# A nanobody against flatfish lysozyme g

An arginine on a helix of lysozyme g from flatfish (Pleuronectoidei) stood out in this site, its positive charge set directly beside a greasy isoleucine. The designs against it were nanobodies, numbered sequentially along the chain and not by an antibody scheme. All structures and binding outcomes here were predicted, not measured.

Target: MTYGGIVVITDSGASWHTAEHYKLTCQGVDACRTIAKTHSERIRNYKTEIEGVGRIYGIESTLTAAISSRESRARYVVHDGWEDWNPSRQAYNAWGLMQVDVNPNGGGHTARGEWDSVEHLCQATEILVYFIDQIRKKISDLSKEQQLKGAIAAYNAGDRKVHSYAKVEENTTGIDYSDDGVGRAEWYEHNRFNG

Starting nanobody: QVQLVESGGGLVQAGGSLRLSCAASESISSFYFVGWFRQAPGPEREFVATIFLDDGAAYYRNSVKGRFTISRDNAKNTVYLQMNNMKPEDTAVYYCAAARRRYSLLSKGYDYWGQGTQVTVSS

The predicted pose of the binder on its target:
Amino acid sequence: MTYGGIVVITDSGASWHTAEHYKLTCQGVDACRTIAKTHSERIRNYKTEIEGVGRIYGIESTLTAAISSRESRARYVVHDGWEDWNPSRQAYNAWGLMQVDVNPNGGGHTARGEWDSVEHLCQATEILVYFIDQIRKKISDLSKEQQLKGAIAAYNAGDRKVHSYAKVEENTTGIDYSDDGVGRAEWYEHNRFNG
Amino acid sequence: QVQLVESGGGLVQAGGSLRLSCAASESISSFYFVGWFRQAPGPEREFVATIFLDDGAAYYRNSVKGRFTISRDNAKNTVYLQMNNMKPEDTAVYYCAAARRRYSLLSKGYDYWGQGTQVTVSS
């Protein structure tokens, strides 16, 4: 794989806080696998688009599925594809299945395409690829797998907030974003979106 | 220099069908993928559909799935967009575009562009 193999990344799965949000009585790898399984039928609705994106960018389709699961629960979001209301801006900060950040003080992107479209997934994947490049430049001596995990964390927290691989989760939502993302991706890899 | 020429545009009533053609000046098998974009009044060309020329896999903007089909005919060096059950919001100038690089499915990833053909859907 151009960007490293998702199934060979060691991770600790979902934090207790993330698991509690889904009302689970387990945490870690069991929690992220349960969540991934719960979202899998919705993920299958986008299998064609997710696979098409992987074909162009070389990002594993299972990672795209995992981020969609974590960011939007792979579902139609209530506000016409928008989430994360910002009262001071009077606007939503995040768009679509992979919650592309349009906040000028954050990601600053201009949303592309319909909330669940191949266009949207392409935009989100290009952002992830950008973060792989930024993590590679910022932190020396990382393996391709470590660069990928760092980029997953940066997708959530921004690359400015990823300071070292040892503390990769310190500024991520739930302090588990990349661990949970990798864990869900591993579940999708073993199940390949097949029901 | 590669030339792409669109044809088949015109006026159609809502619910009707239209078929666009994109004729290439060289073998379309020399491209990784060929796509259709459209531009209504506004600043951006909007992705419509793309076909990969090695295996024919096709990808669509969500609002046209089930209504539009992209296809190719290698012998004629032509890519088609069959547009069924057309709606007023499909009104736009449609552009054919071809990629010799595997870079992006967004407009920036296409190396060659046609001049466009107008499609108008009356309500």

Each mutant was built on the current lead, the best design up to that point, and compared with it.

## CDR1 and CDR3

The Y32F + K108E mutant was predicted to bind more strongly, and it became the current lead. Binder position 32, in CDR1, had no steady target contact before or after. In CDR3, K108 had formed a salt bridge with target E126, whereas E108 paired with target R112. The new partner may have helped, but neither edit was tested alone.

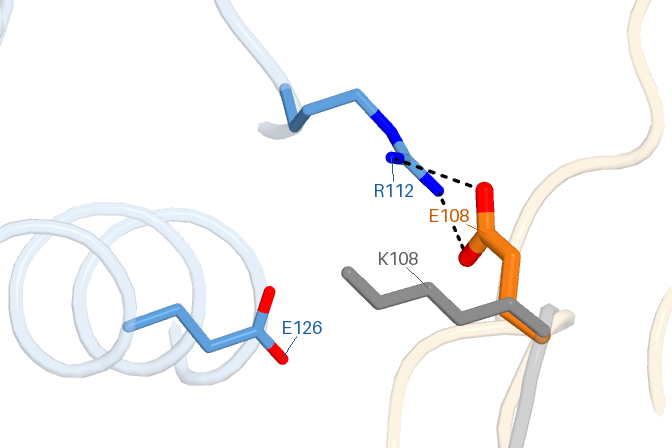
K108E with target R112 and E126; in close-ups the old side chain is gray, the new one orange and target residues blue. Only one of the repeated predictions is pictured each time, with dashes for its possible hydrogen bonds; a bond that most other predictions lack is treated as absent in the text.

With L105I, the complex was predicted to be about as stable as before, so the lead was kept. In CDR3, leucine had rested against target I56 and C122. Isoleucine also reached target V118, while binder F33 lost touch with I56. This nonpolar patch seemed to accept either shape.

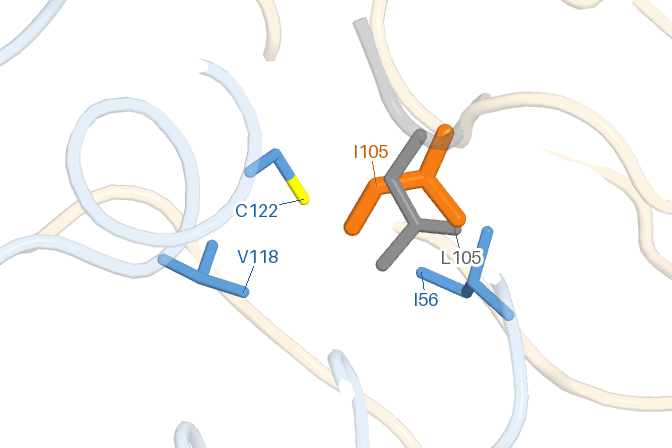
L105I with target I56, V118 and C122.

## CDR2 at the target arginine

As a result of D55Q, predicted affinity fell sharply. Binder D55 had formed a salt bridge with target R55, and the neutral glutamine found no steady partner. Binder Y59 picked up a contact with target E49, but this apparently could not replace the charge pair.

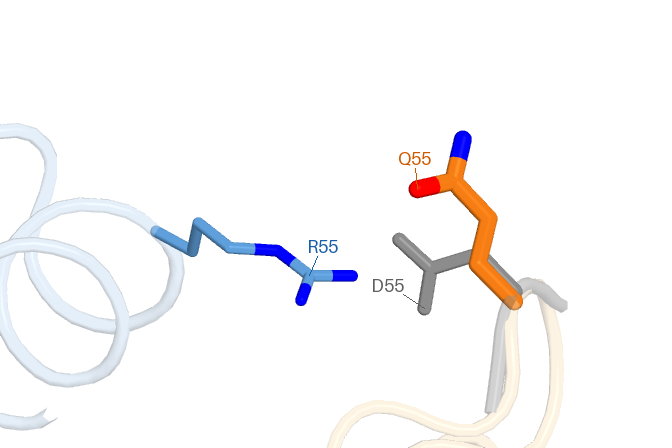
D55Q with target R55.

The effect of D55W was a large drop in computed affinity. The mutant could not be placed reliably on the target, leaving no new contacts to interpret. Tryptophan removed the charge that had paired with target R55 and added considerable bulk.

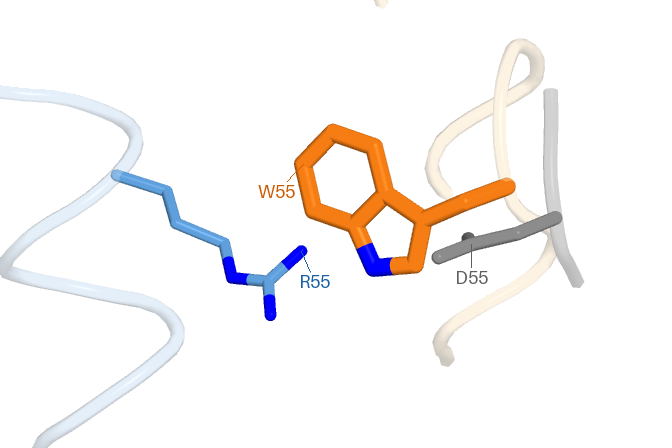
D55W with target R55.

## Around the nonpolar patch

The L105Q + L106N mutant was expected to bind far less strongly. Binder L105 had lain against target I56 and C122, and L106 against R112, E119 and C122. With amides at both positions, no dependable binding mode emerged. Burying polar groups there was plausibly costly, though the two edits could not be separated.

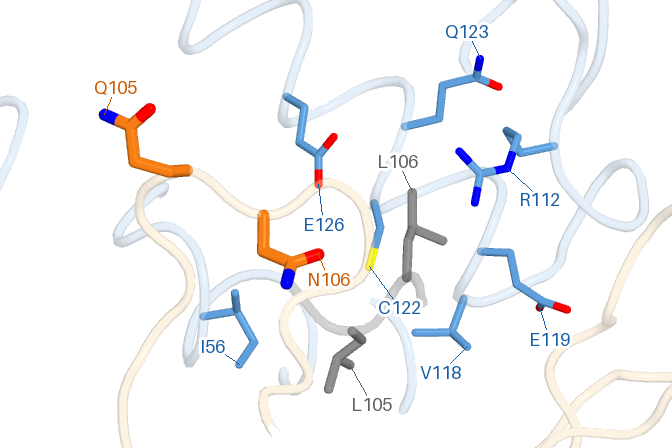
L105Q + L106N, laid onto the earlier design's pose, with target I56, R112, V118, E119, C122, Q123 and E126.

Once the binder carried F33R, the modelled complex was much less stable, and its arrangement was uncertain. The CDR1 phenylalanine had touched target I56. Arginine was probably a poor partner for that nonpolar side chain, particularly with the positive R55 next door.

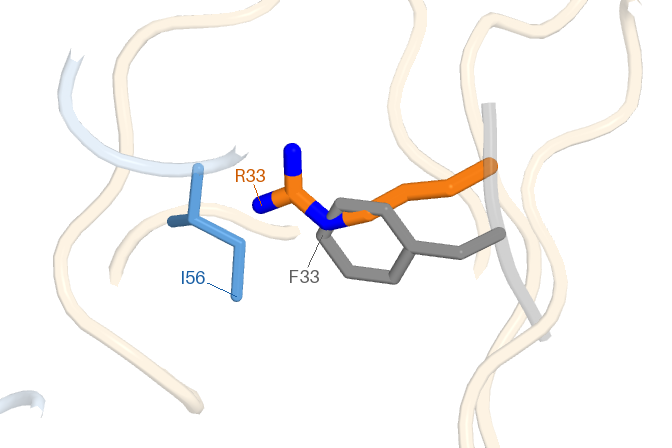
F33R with target I56.

Following L106F, predicted affinity increased, and this mutant became the current lead. The ring kept leucine's contacts with target R112, E119 and C122 and extended to Q123 and E126. Binder L105 gained a backbone hydrogen bond to target Y57 and contacts with V118 and E119, although binder F33 and R102 came away from I56. The broader side chain seemed to seat CDR3 better against the helix.

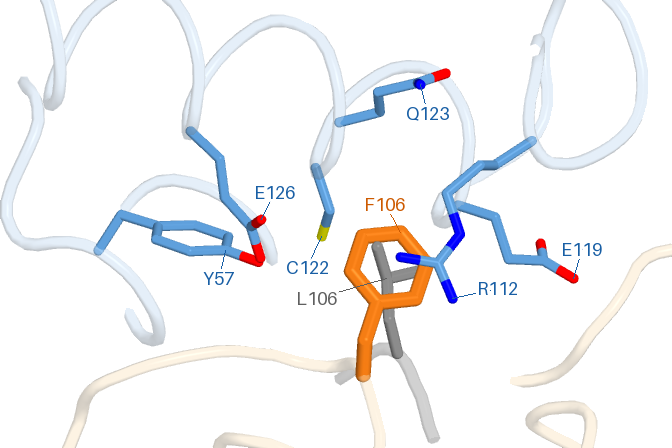
L106F with target Y57, R112, E119, C122, Q123 and E126.

## CDR2 and its CDR3 neighbors

Applied to this new lead, D55W lowered computed affinity steeply. This time the tryptophan was modelled lying against target R55, in place of the salt bridge, and binder L105 lost its contact with target E119. An aromatic ring can sit well against arginine, but here it seemed a poor substitute for an opposite charge.

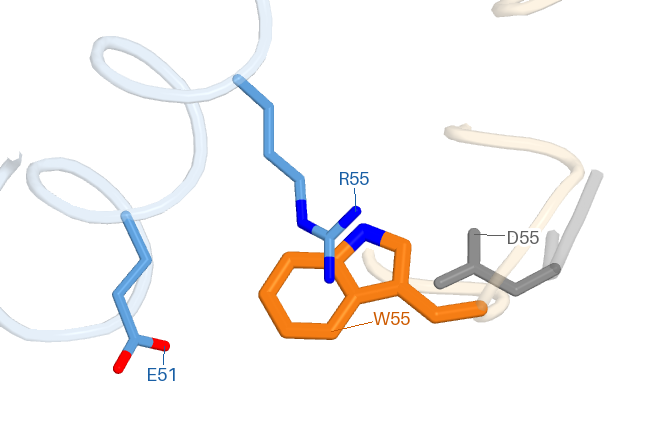
D55W with target E51 and R55.

The F52I mutant was predicted to bind about as strongly, and the lead stayed unchanged. In CDR2, phenylalanine had covered target R55 and I56. Isoleucine reached only R55, but binder R102 regained its contact with I56, which may have compensated. An aromatic ring appeared dispensable here.

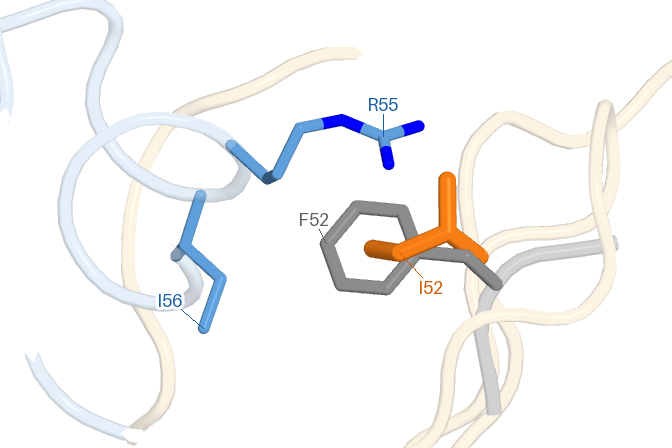
F52I with target R55 and I56.

With F52D + S104L, the complex was expected to be far less stable, and no trustworthy pose was found. The first edit put a charge where binder F52 had met target R55 and I56. The second removed the CDR3 hydroxyl that had hydrogen-bonded to target Y57 and E126. Either could have been responsible.

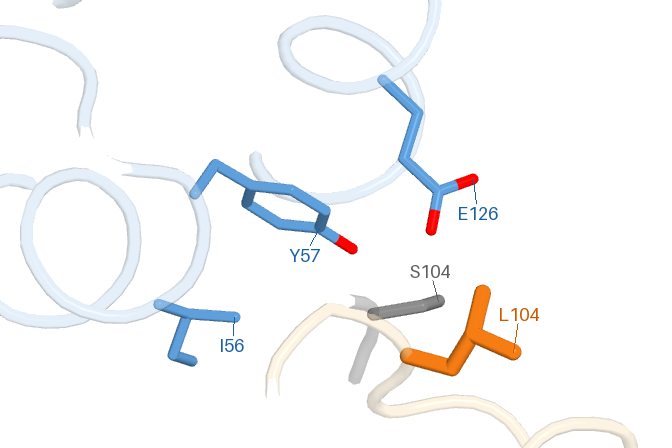
S104L with target I56, Y57 and E126.

As a result of S104N + F106L, predicted affinity decreased greatly, and the binder's placement became uncertain. Serine's hydrogen bonds to target Y57 and E126 and the ring's broad contact were both at stake. Because this mutant differed from the previous lead only by S104N, the asparagine was the likely cause of the lost pose. Polarity alone seemed insufficient at position 104.

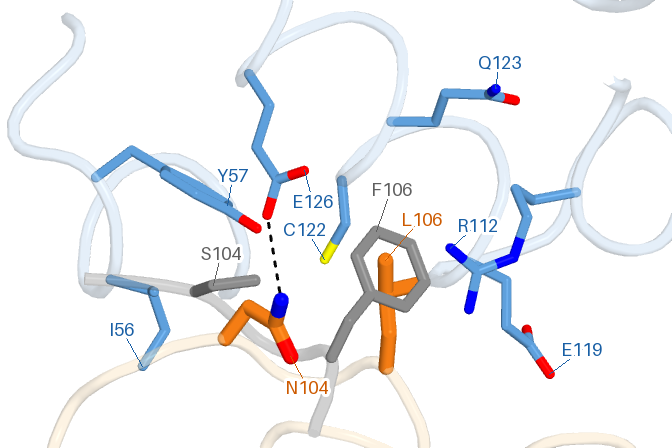
S104N + F106L with target I56, Y57, R112, E119, C122, Q123 and E126.

What F106Y did was to cut modelled affinity severely. Tyrosine kept all of phenylalanine's contacts and added hydrogen bonds to the backbone of target E119 and Q123, while binder L105 lost touch with E119. These contacts did not explain so large a loss. The hydroxyl may have been costly to bury, or crowded against the helix.

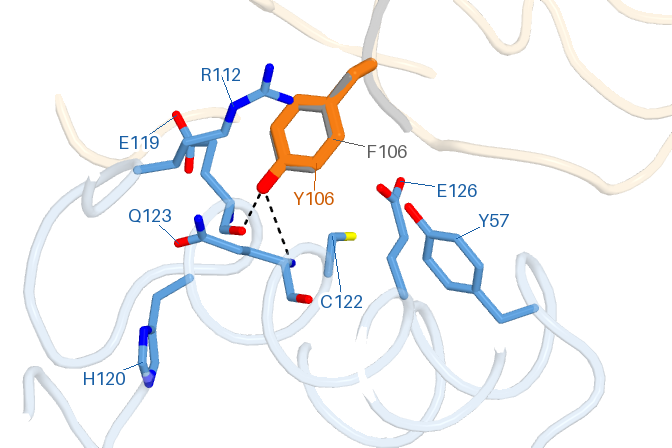
F106Y with target Y57, R112, E119, H120, C122, Q123 and E126.

The F52Q mutant was predicted to bind much more weakly. Glutamine held neither target R55 nor I56, and binder D54 and D55 both lost their salt bridges to R55. Binder F47 also left target V118, while F33 and Y59 made new contacts around R55 and I56. Since isoleucine had been tolerated, a nonpolar side chain at position 52 may have held the arginine in place for its acidic partners.

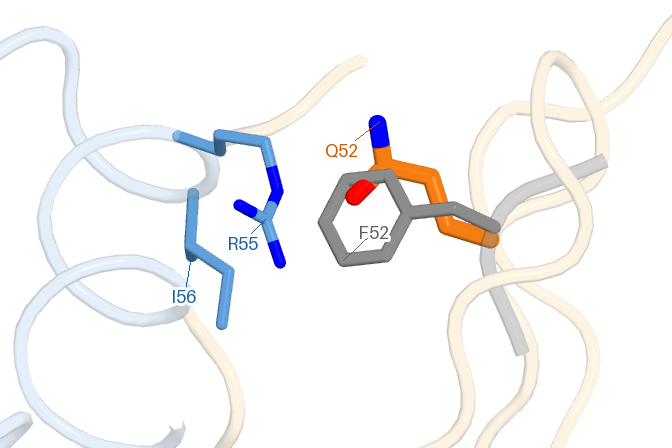
F52Q with target R55 and I56.

Given L105D + F106K, the computed complex was far less stable and had no credible geometry. Binder L105 and F106 had together covered the surface around target I56, V118 and C122. Charges there would probably pay heavily for shedding water, even with target E119 and E126 near the lysine. Neither edit could be blamed individually.

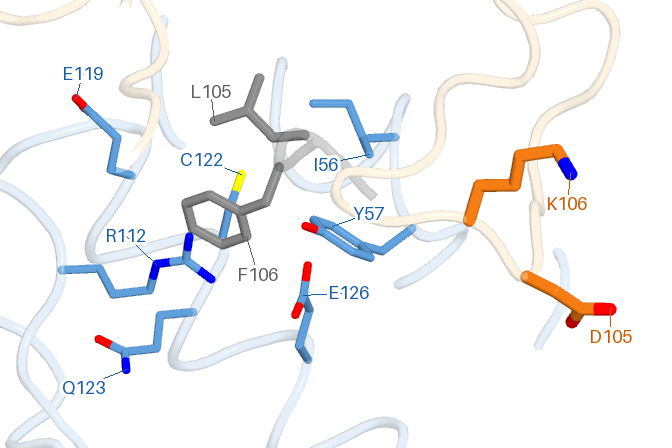
L105D + F106K, laid onto the earlier design's pose, with target I56, Y57, R112, E119, C122, Q123 and E126.

After D55Y, predicted affinity dropped a long way. Tyrosine lay against target R55 and hydrogen-bonded to it, and binder E108 recovered a salt bridge with target R112, while L105 lost E119. As with glutamine and tryptophan, the missing negative charge at position 55 was the simplest explanation.

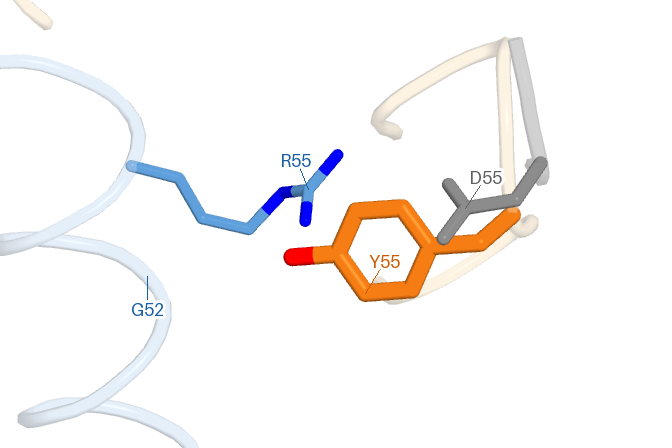
D55Y with target G52 and R55.

The effect of Y59L was to raise computed affinity, making this mutant the current lead. The CDR2 leucine kept tyrosine's contacts with target T48 and G52 and added V118. Binder F33 returned to target I56, F52 reached G52, and Y103 formed a backbone-to-backbone hydrogen bond with I56. The smaller side chain may have let the loops settle closer.

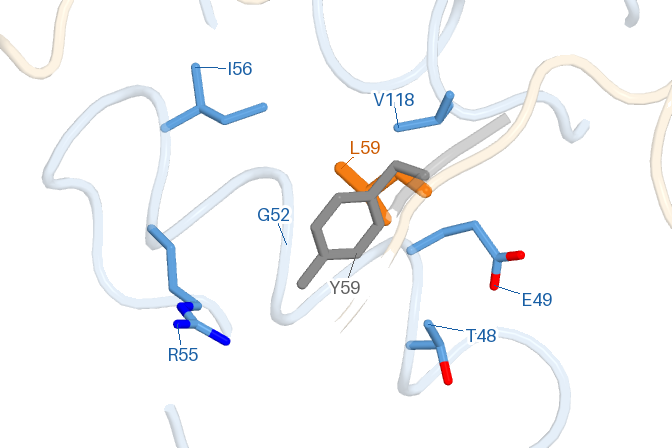
Y59L with target T48, E49, G52, R55, I56 and V118.

## The whole interface

The best design carried Y32F + Y59L + L106F + K108E. It was predicted to bind far better than the starting nanobody, with a confidently modelled interface.

Final nanobody: QVQLVESGGGLVQAGGSLRLSCAASESISSFFFVGWFRQAPGPEREFVATIFLDDGAALYRNSVKGRFTISRDNAKNTVYLQMNNMKPEDTAVYYCAAARRRYSLFSEGYDYWGQGTQVTVSS

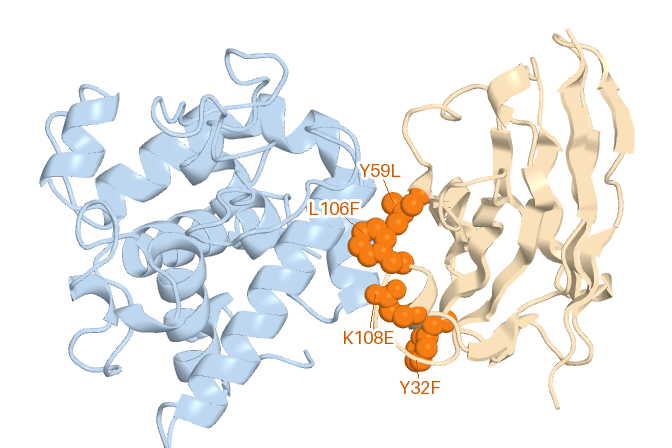
The final complex, with the target pale blue, the binder pale orange and side chains that differ from the start as orange spheres.

At target R55, the predictions favored an acidic side chain at binder position 55, supported by D54 and by a nonpolar residue, phenylalanine or isoleucine, at 52. Across target I56, V118 and C122, they favored nonpolar cover: phenylalanine at 33 and 106, leucine at 59, and leucine or isoleucine at 105. Serine at 104 suited target Y57 and E126.

The binder framework contributed F47 against target V118 and E119, salt bridges from R61 to E119 and K65 to E49, and hydrogen bonds from N62 to E114 and D116, though none of these was varied. The case for binder E108 was uncertain, since it ended near the like-charged target E126 without its bridge to R112.

The predictions disfavored neutral replacements for binder D55, polar or charged side chains at the nonpolar positions, and larger residues at 104. They also disfavored tyrosine at 106, despite its extra hydrogen bonds.